# Designing a minibinder for the EthD domain-containing protein of Asterophora parasitica

Target sequence: MSTEGRTDRVRLLYFLKRNPKISKEEFAHHWINIATPIYTSLDIVKRNNITAQLTVSNDNVVGAHASGFPSSDWDGVATIEGPSFEKIFESLLSDEYKSLVGIEMPKFLDPSKSQILPLNVIAVAE

Starting binder sequence: MKTRREIIEEIYFQLFKLHMGMFPDMSDDERRELIRELQEALDELEEEEENGEEDDDESIRRARRILRRLRQ

In silico complex, binder last:
Amino acid sequence: MSTEGRTDRVRLLYFLKRNPKISKEEFAHHWINIATPIYTSLDIVKRNNITAQLTVSNDNVVGAHASGFPSSDWDGVATIEGPSFEKIFESLLSDEYKSLVGIEMPKFLDPSKSQILPLNVIAVAE
Amino acid sequence: MKTRREIIEEIYFQLFKLHMGMFPDMSDDERRELIRELQEALDELEEEEENGEEDDDESIRRARRILRRLRQ
Repeated sequence: MSTEGRTDRVRLLYFLKRNPKISKEEFAHHWINIATPIYTSLDIVKRNNITAQLTVSNDNVVGAHASGFPSSDWDGVATIEGPSFEKIFESLLSDEYKSLVGIEMPKFLDPSKSQILPLNVIAVAE
Repeated sequence: MKTRREIIEEIYFQLFKLHMGMFPDMSDDERRELIRELQEALDELEEEEENGEEDDDESIRRARRILRRLRQ
């Protein structure tokens, strides 16, 4: 540990690419209103002190902000936060997750085109 | 140098990617080899931690259960 401002919590970014068989609107609906509420309700998520924030791609804003830069190709980004990466992954690999959330994921997600990124947090300014 | 905890977390990261199918274009042979490498890493951790901490032991046992399910 060599940086000032690191927290005792870690973050996992989950970059989501939608199932190519559905629209962006169907993806957002299923992800935000079905899969994520089930995940945050899991006992293991509560026991492991895991929280999540979701962002969805805004086609107009992403294009404008990416002027002169490559545009984003992700349909959404989840930030999953917890006390350790093991605790986050334990929730995602649990039987509870598999039976309740895992059955919903392929309906809206293309996992082979989605990515995860473990992150440490460094606070640099207020 | 990675700590034991960091190695365990890296194993879990790979287990999740395997479980979700986040390895595009991975052949069946490559998948089996990765599973084998993860099993070897777990074996090495268990050998070093025979007198070690209970939390690490449970994490390793859980990882083995996940790996077994991924092989079937």

All structures and effects described here are computed predictions, and none has been confirmed by experiment.

## Trial 1: L15F

What does L15F do in the binder's first helix? It is predicted to destabilize the complex relative to the parent, meaning the best design so far, which here is the starting binder. The leucine only grazes target L93. With phenylalanine, no reliable pose emerges, so the contacts cannot say why, though the rigid ring may be too bulky for this spot. L15 stays.

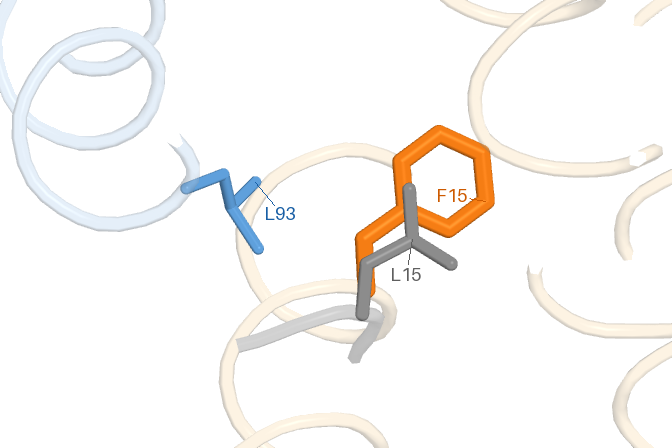
L15F beside target L93, with the old side chain in gray, the new one in orange and target residues in blue. Here and below, any dashes link polar atoms that lie close in one sampled model; a bond that most other predictions lack is treated as absent in the text.

## Trial 2: F16Y

How does the binder fare with F16Y, one position along? It is expected to be a much stronger binder. The phenylalanine sits in a largely hydrophobic patch formed by target Y14, F89, L92, L93 and I116. Tyrosine keeps all this packing and adds a hydrogen bond to target Y14, while binder M20 gains contact with target P111. The hydroxyl probably helps by finding a polar partner in otherwise greasy surroundings. This design becomes the parent.

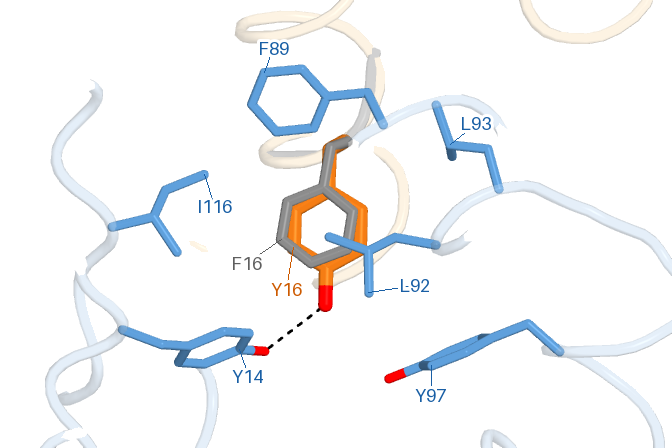
F16Y among target Y14, F89, L92, L93, Y97 and I116.

## Trial 3: F13L + Y16S

What follows when F13L + Y16S replaces two aromatic residues in the first helix? The pair is predicted to impair binding severely. Leucine at binder position 13 still reaches target F89, I116 and P118. Serine at 16, however, touches only target F89, giving up the rest of the patch and the hydrogen bond to target Y14. That loss is the likelier cause, although the replacements are not tested separately. The parent is kept.

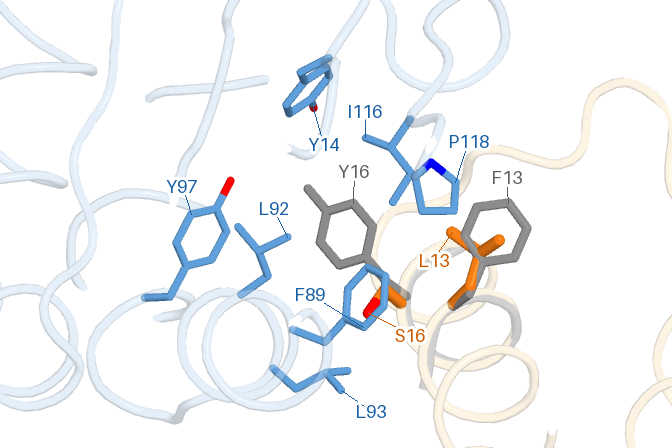
Y16S and F13L with target Y14, F89, L92, L93, Y97, I116 and P118.

## Trial 4: E9A + Y16W

What is the effect of E9A + Y16W, both in the first helix? The combination is expected to hurt greatly. In the parent, binder E9 packs against target F85 and E86 and hydrogen bonds to the backbone there, while binder Y16 fills its patch. The variant has no dependable pose to inspect. Tryptophan may be too large, and alanine cannot make the glutamate's hydrogen bonds, but the blame cannot be divided. Neither replacement is kept.

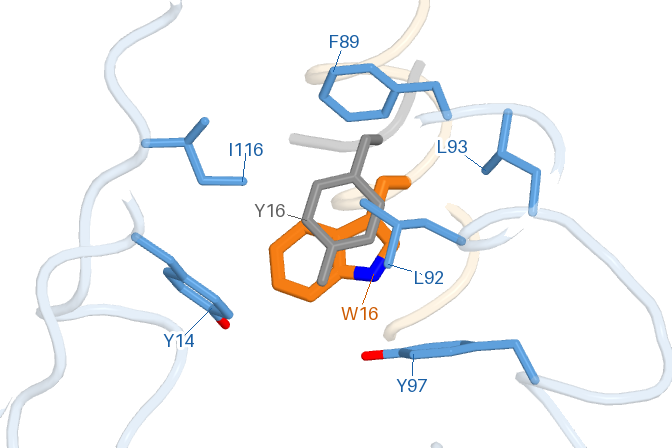
Y16W with target Y14, F89, L92, L93, Y97 and I116.

## Trial 5: E9A + G21A

And with E9A + G21A, which also alters the loop after the first helix? The complex is predicted to be strongly destabilized. Binder A9 still touches target F85 but loses the backbone hydrogen bonds. Binder G21 brushes target P111 and S112, whereas A21 has no lasting contact. Elsewhere, binder S59 and R62 lose their polar links to target E86, and binder M20 leaves target P111. The loop may need glycine's flexibility, or position 9 may need more than a methyl group. The parent stands.

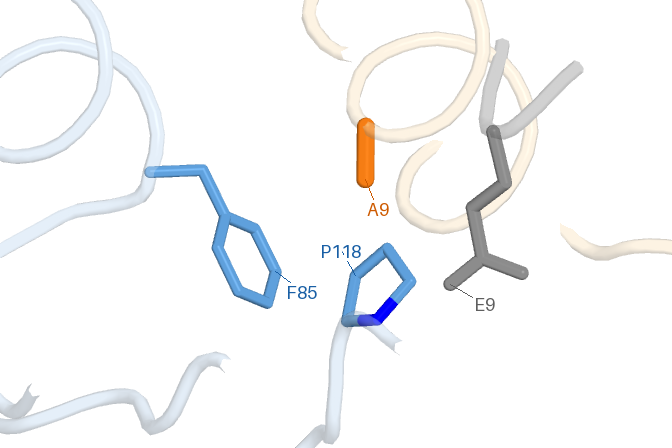
E9A near target F85 and P118, with the old binder laid onto the new pose.

## Trial 6: K17R + E46K

What comes of K17R + E46K, in the first and second helices? Together they are predicted to improve binding. Arginine at binder position 17 rests against target I116, as lysine did. Binder E46 has no steady partner, but K46 forms a salt bridge with target E86, a plausible benefit of reversing the charge.

Other contacts shift too. Binder Y12 and L15 now pack against target L93, and binder Y16 gains a hydrogen bond to target Y97. Binder E9 loses its hydrogen bond to the backbone of target F85, and the links from binder S59 to target E86 and from binder M20 to target P111 disappear. Neither replacement can be credited alone, and both enter the new parent.

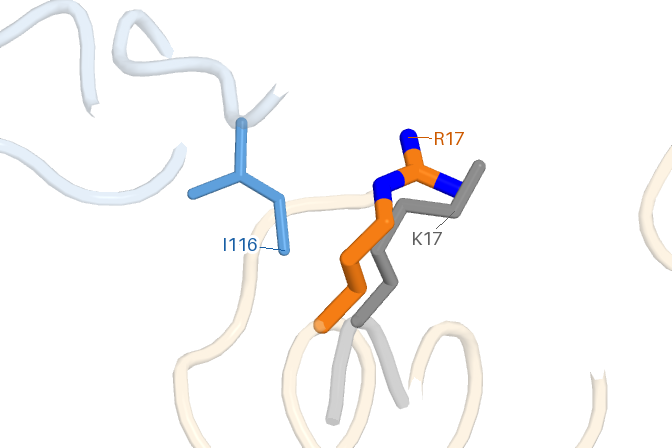
K17R beside target I116.

## Trial 7: M22D

How does M22D play out in the loop after the first helix? The result is expected to be a far weaker binder. Methionine lies against the rings of target Y14 and P111, and with aspartate the binder finds no trustworthy pose. A short, charged side chain is probably a poor fit here, since it would give up water without supplying the same nonpolar contact. M22 is retained.

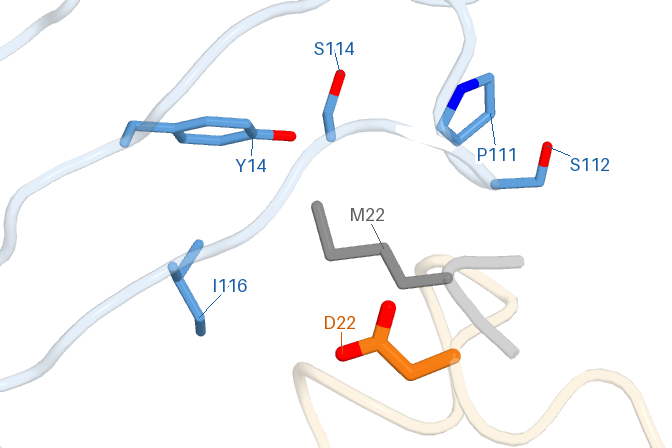
M22D with target Y14, P111, S112, S114 and I116.

## Trial 8: R5M + Y16A

What does R5M + Y16A do in the first helix? It is expected to hurt. Methionine at binder position 5 loses the arginine's salt bridge to target E86. Alanine at 16 touches only target F89 and cannot hydrogen bond to target Y14 or Y97. Binder M20 shifts from target M105 to target Y14, L92 and I116, perhaps partly filling the vacated space, and binder M22 loses target P111. Either replacement could contribute, and the parent is unchanged.

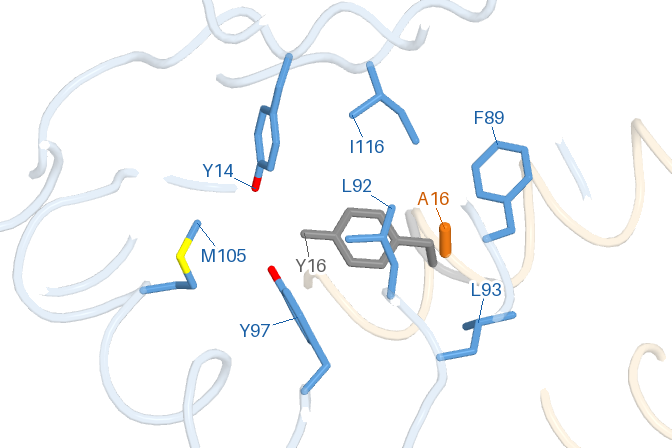
Y16A with target Y14, F89, L92, L93, Y97, M105 and I116.

## Trial 9: I7V + E9D

What happens when I7V + E9D shortens two side chains in the first helix? The pair is predicted to stabilize the complex. Binder position 7 has no steady target contact in either form, and D9 packs against target F85 just as E9 does in the parent. Aspartate keeps the negative charge with a shorter reach, but the contacts do not explain the gain or show which replacement supplies it. Both are carried forward in the new parent.

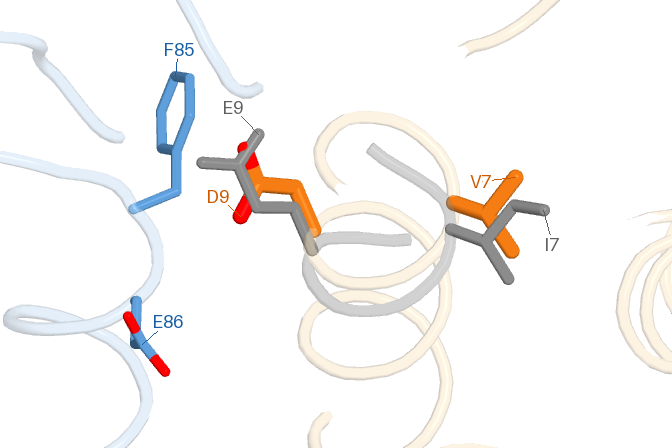
E9D and I7V, shown with target F85 and E86.

## Trial 10: Q39E + R71N

How does Q39E + R71N, in the second and third helices, affect the complex? Predicted binding stays about the same. The replacements make the binder more negative, but neither position holds a contact with the target before or after, which probably explains the indifference. The parent remains.

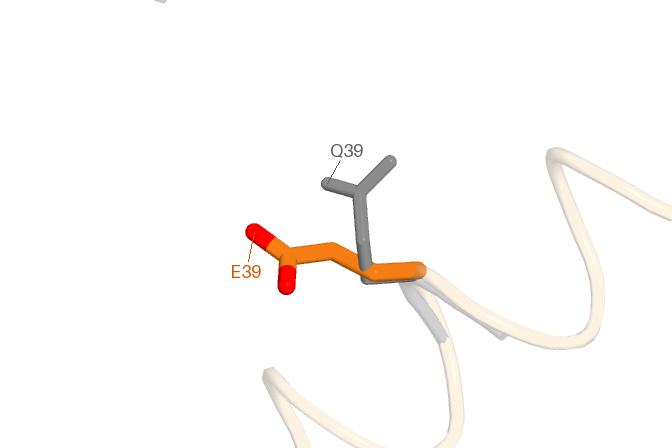
Q39E, with no target residue close enough to be drawn.

## Trial 11: F13A + E47A

What do the alanines of F13A + E47A do to the first and second helices? They are expected to make little difference. Binder F13 packs against target F89, I116 and P118, while A13 keeps only F89. Binder position 47 has no steady target contact either way. The ring at 13 thus seems to contribute less than its contacts suggest. With no clear gain, the parent is kept.

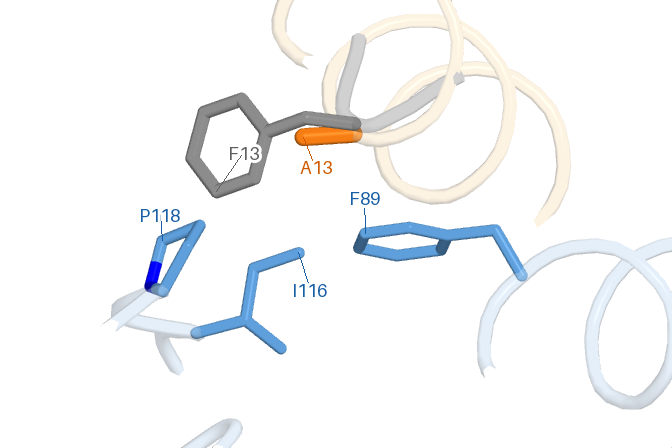
F13A with target F89, I116 and P118.

## Trial 12: Y16F

What does Y16F, a return to the starting residue, do in the current parent? It is predicted to impair binding. Phenylalanine keeps the packing against target Y14, F89, L92, L93, Y97 and I116, but cannot hydrogen bond to either target tyrosine. Binder M22 also loses contact with target P111. Because the hydroxyl is the only chemical difference, this trial and trial 2 both point to its value. Y16 stays.

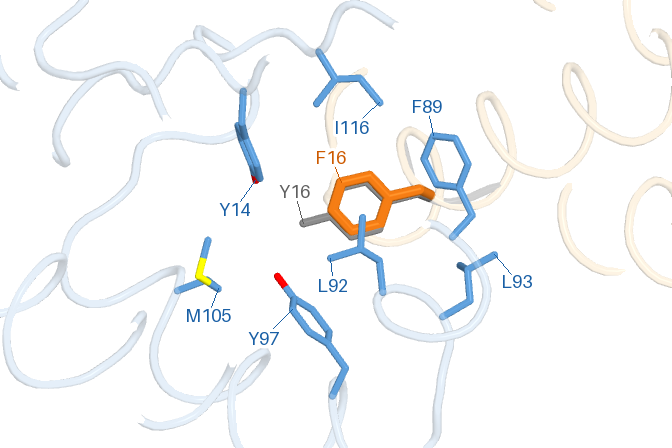
Y16F with target Y14, F89, L92, L93, Y97, M105 and I116.

## Trial 13: R17M + M22R

What if R17M + M22R swaps a residue of the first helix with one in the following loop? The swap is predicted to destabilize the complex greatly. Binder M17 still packs against target I116. Binder R22 hydrogen bonds to the backbone of target S114 but abandons target Y14 and P111. Binder M20 moves from target M105 to P111, and binder Y16 loses its packing against target Y97. Taken with M22D, this suggests that position 22 suits a nonpolar side chain better than either charge, though R17M may contribute. The swap is dropped.

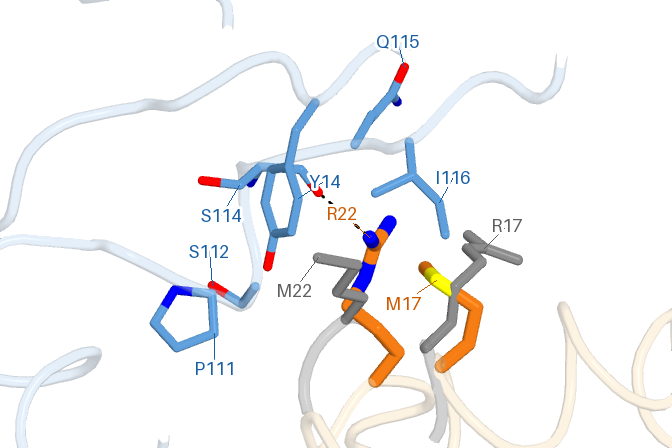
M22R and R17M with target Y14, P111, S112, S114, Q115 and I116.

## Trial 14: H19K + E50R

What does H19K + E50R bring to the first and second helices? It is expected neither to help nor to hurt appreciably. Binder H19 packs against target L93, which K19 only skims, and binder position 50 has no steady partner with either charge. The histidine's contact appears to be a minor one. The parent carries on.

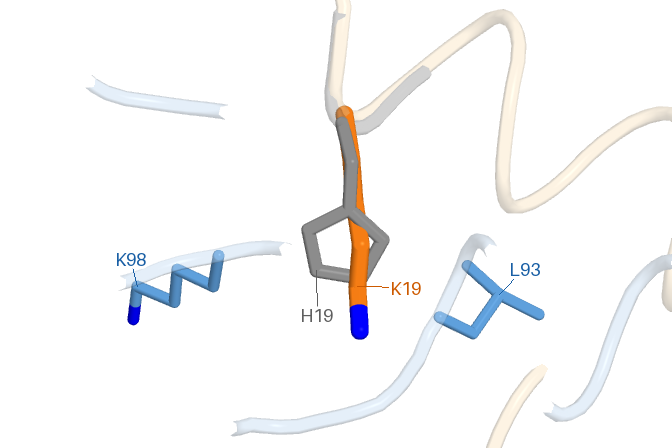
H19K near target L93 and K98.

## Trial 15: E33Q + S59A

How does the binder respond to E33Q + S59A, in the second and third helices? Predicted binding is essentially unchanged. Neither position engages the target before or after. Binder S59 already lost its hydrogen bond to target E86 in trial 6, so its hydroxyl is probably dispensable here. Binder E49 comes near the like charge of target E86, without an evident net cost. Neither replacement is adopted.

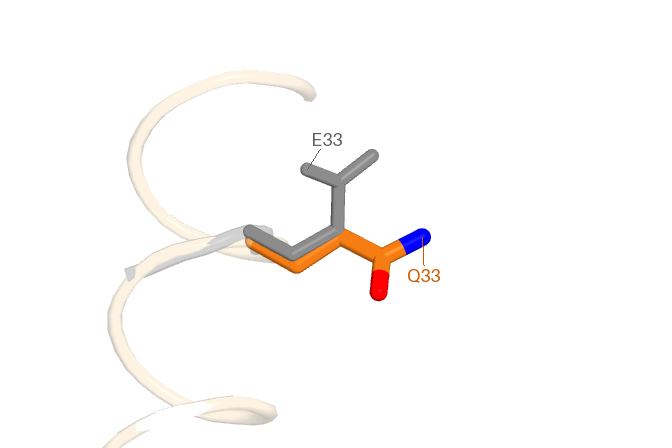
E33Q, with no target residue near enough to be shown.

## Trial 16: K2Q

What does K2Q do at the binder's N-terminal end? It is predicted to leave the complex about as stable as before. Neither lysine nor glutamine makes a lasting contact with the target, so this positive charge seems unimportant to the interface. The parent is retained.

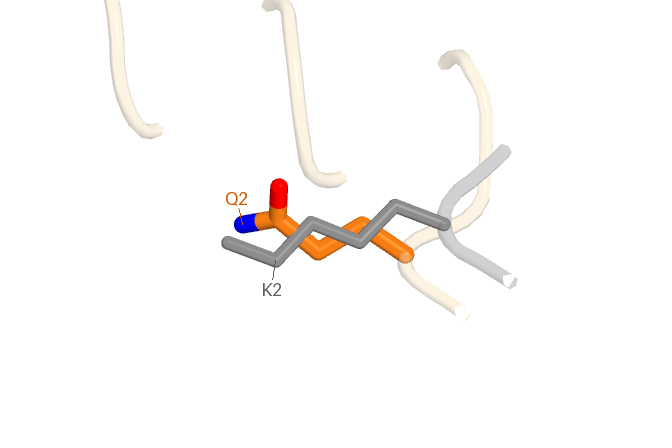
K2Q, with no target residue within drawing distance.

## Trial 17: Y16P + H19Q

What results from Y16P + H19Q, about a turn apart in the first helix? The design is expected to be a much weaker binder. Binder P16 touches only target F89 and L93 and loses the hydrogen bonds to target Y14 and Y97. Proline also lacks the backbone NH that supports a helix. Binder Q19 trades the histidine's packing on target L93 for glancing contact with target L92, L93 and K98, and binder M20 and M22 shift partners. Since position 19 tolerated lysine, proline is the likelier cause. Both are discarded.

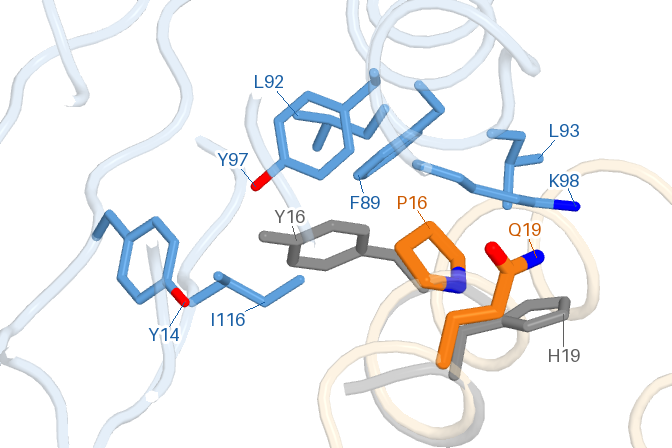
Y16P and H19Q with target Y14, F89, L92, L93, Y97, K98 and I116.

## Trial 18: F13A + E48L

How does F13A + E48L, in the first and second helices, compare with the parent? Binding is predicted to be much the same. Binder A13 again keeps target F89 and loses I116 and P118, and binder Y12 slips off target L93. Binder position 48 has no steady target contact as glutamate or leucine, so the added hydrophobic surface apparently goes unused. The parent stays.

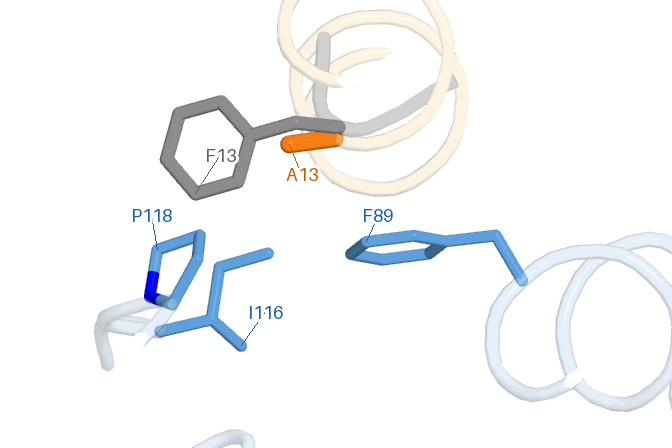
F13A beside target F89, I116 and P118.

## Trial 19: F13A + L70V

What about F13A + L70V, which trims side chains in the first and third helices? The pair is expected to have little effect. Binder position 70 makes no stable target contact in either form, and binder A13 touches target F89 but no longer I116 or P118. The same outcome with three different partner replacements suggests that the ring at 13 is dispensable in this parent. The parent is kept.

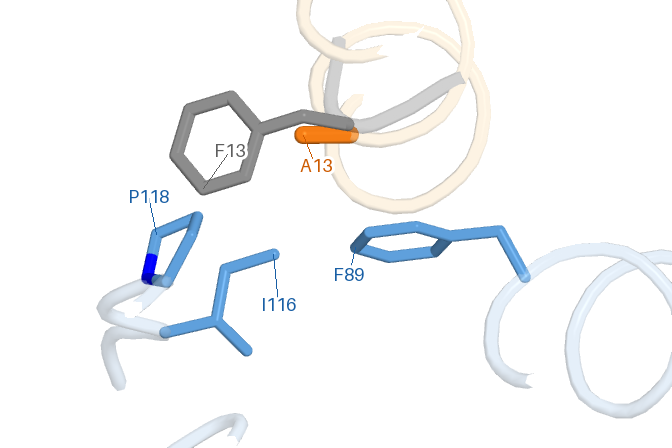
F13A shown against target F89, I116 and P118.

## The best design

The best design comes from trial 9 and carries I7V + E9D + F16Y + K17R + E46K. It is expected to be a much stronger binder than the starting design, and its interface is predicted with confidence.

Final binder sequence: MKTRREVIDEIYFQLYRLHMGMFPDMSDDERRELIRELQEALDELKEEEENGEEDDDESIRRARRILRRLRQ

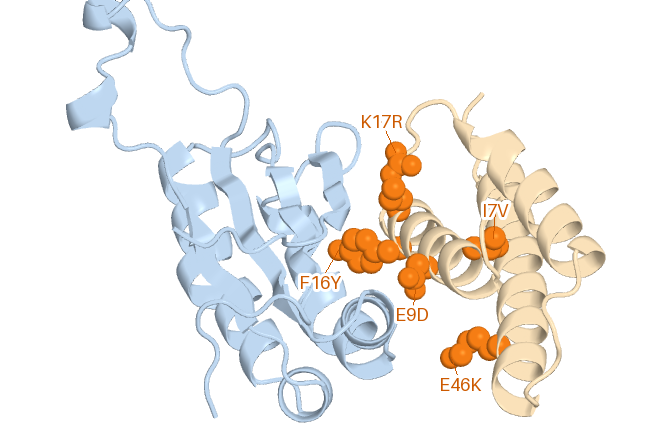
The whole final complex, with the target in pale blue, the binder in pale orange and the side chains that differ from the start as orange spheres.

## What this target wants from a binder

The predictions favor an interface carried by the binder's first helix and the loop after it. Position 16 has the clearest preference: tyrosine, whose ring packs among target Y14, F89, L92, L93, Y97 and I116 while it hydrogen bonds to the two target tyrosines. Phenylalanine is predicted to bind less well. Designs with alanine, serine, proline or tryptophan there also fall behind, though each has a second replacement.

Nearby, the predictions favor nonpolar contact, with binder M22 against target Y14 and P111, and binder L15, rather than phenylalanine, against target L93. Binder M20 adds packing against target M105, and binder Y12 against target F89 and L93.

Target E86 offers a partner for positive charge, forming salt bridges with binder R5 and K46 as well as a hydrogen bond with binder Y12. The separate worth of these links is untested. Likewise, binder R17 beside target I116 and binder D9 beside target F85 are favored only as members of pairs.

The predictions argue against either charge at binder position 22, against losing the ring or hydroxyl at 16, and against alanine at 9 and 21 together. They leave more freedom at binder positions 13 and 19, and at the tested positions without target contacts in the second and third helices.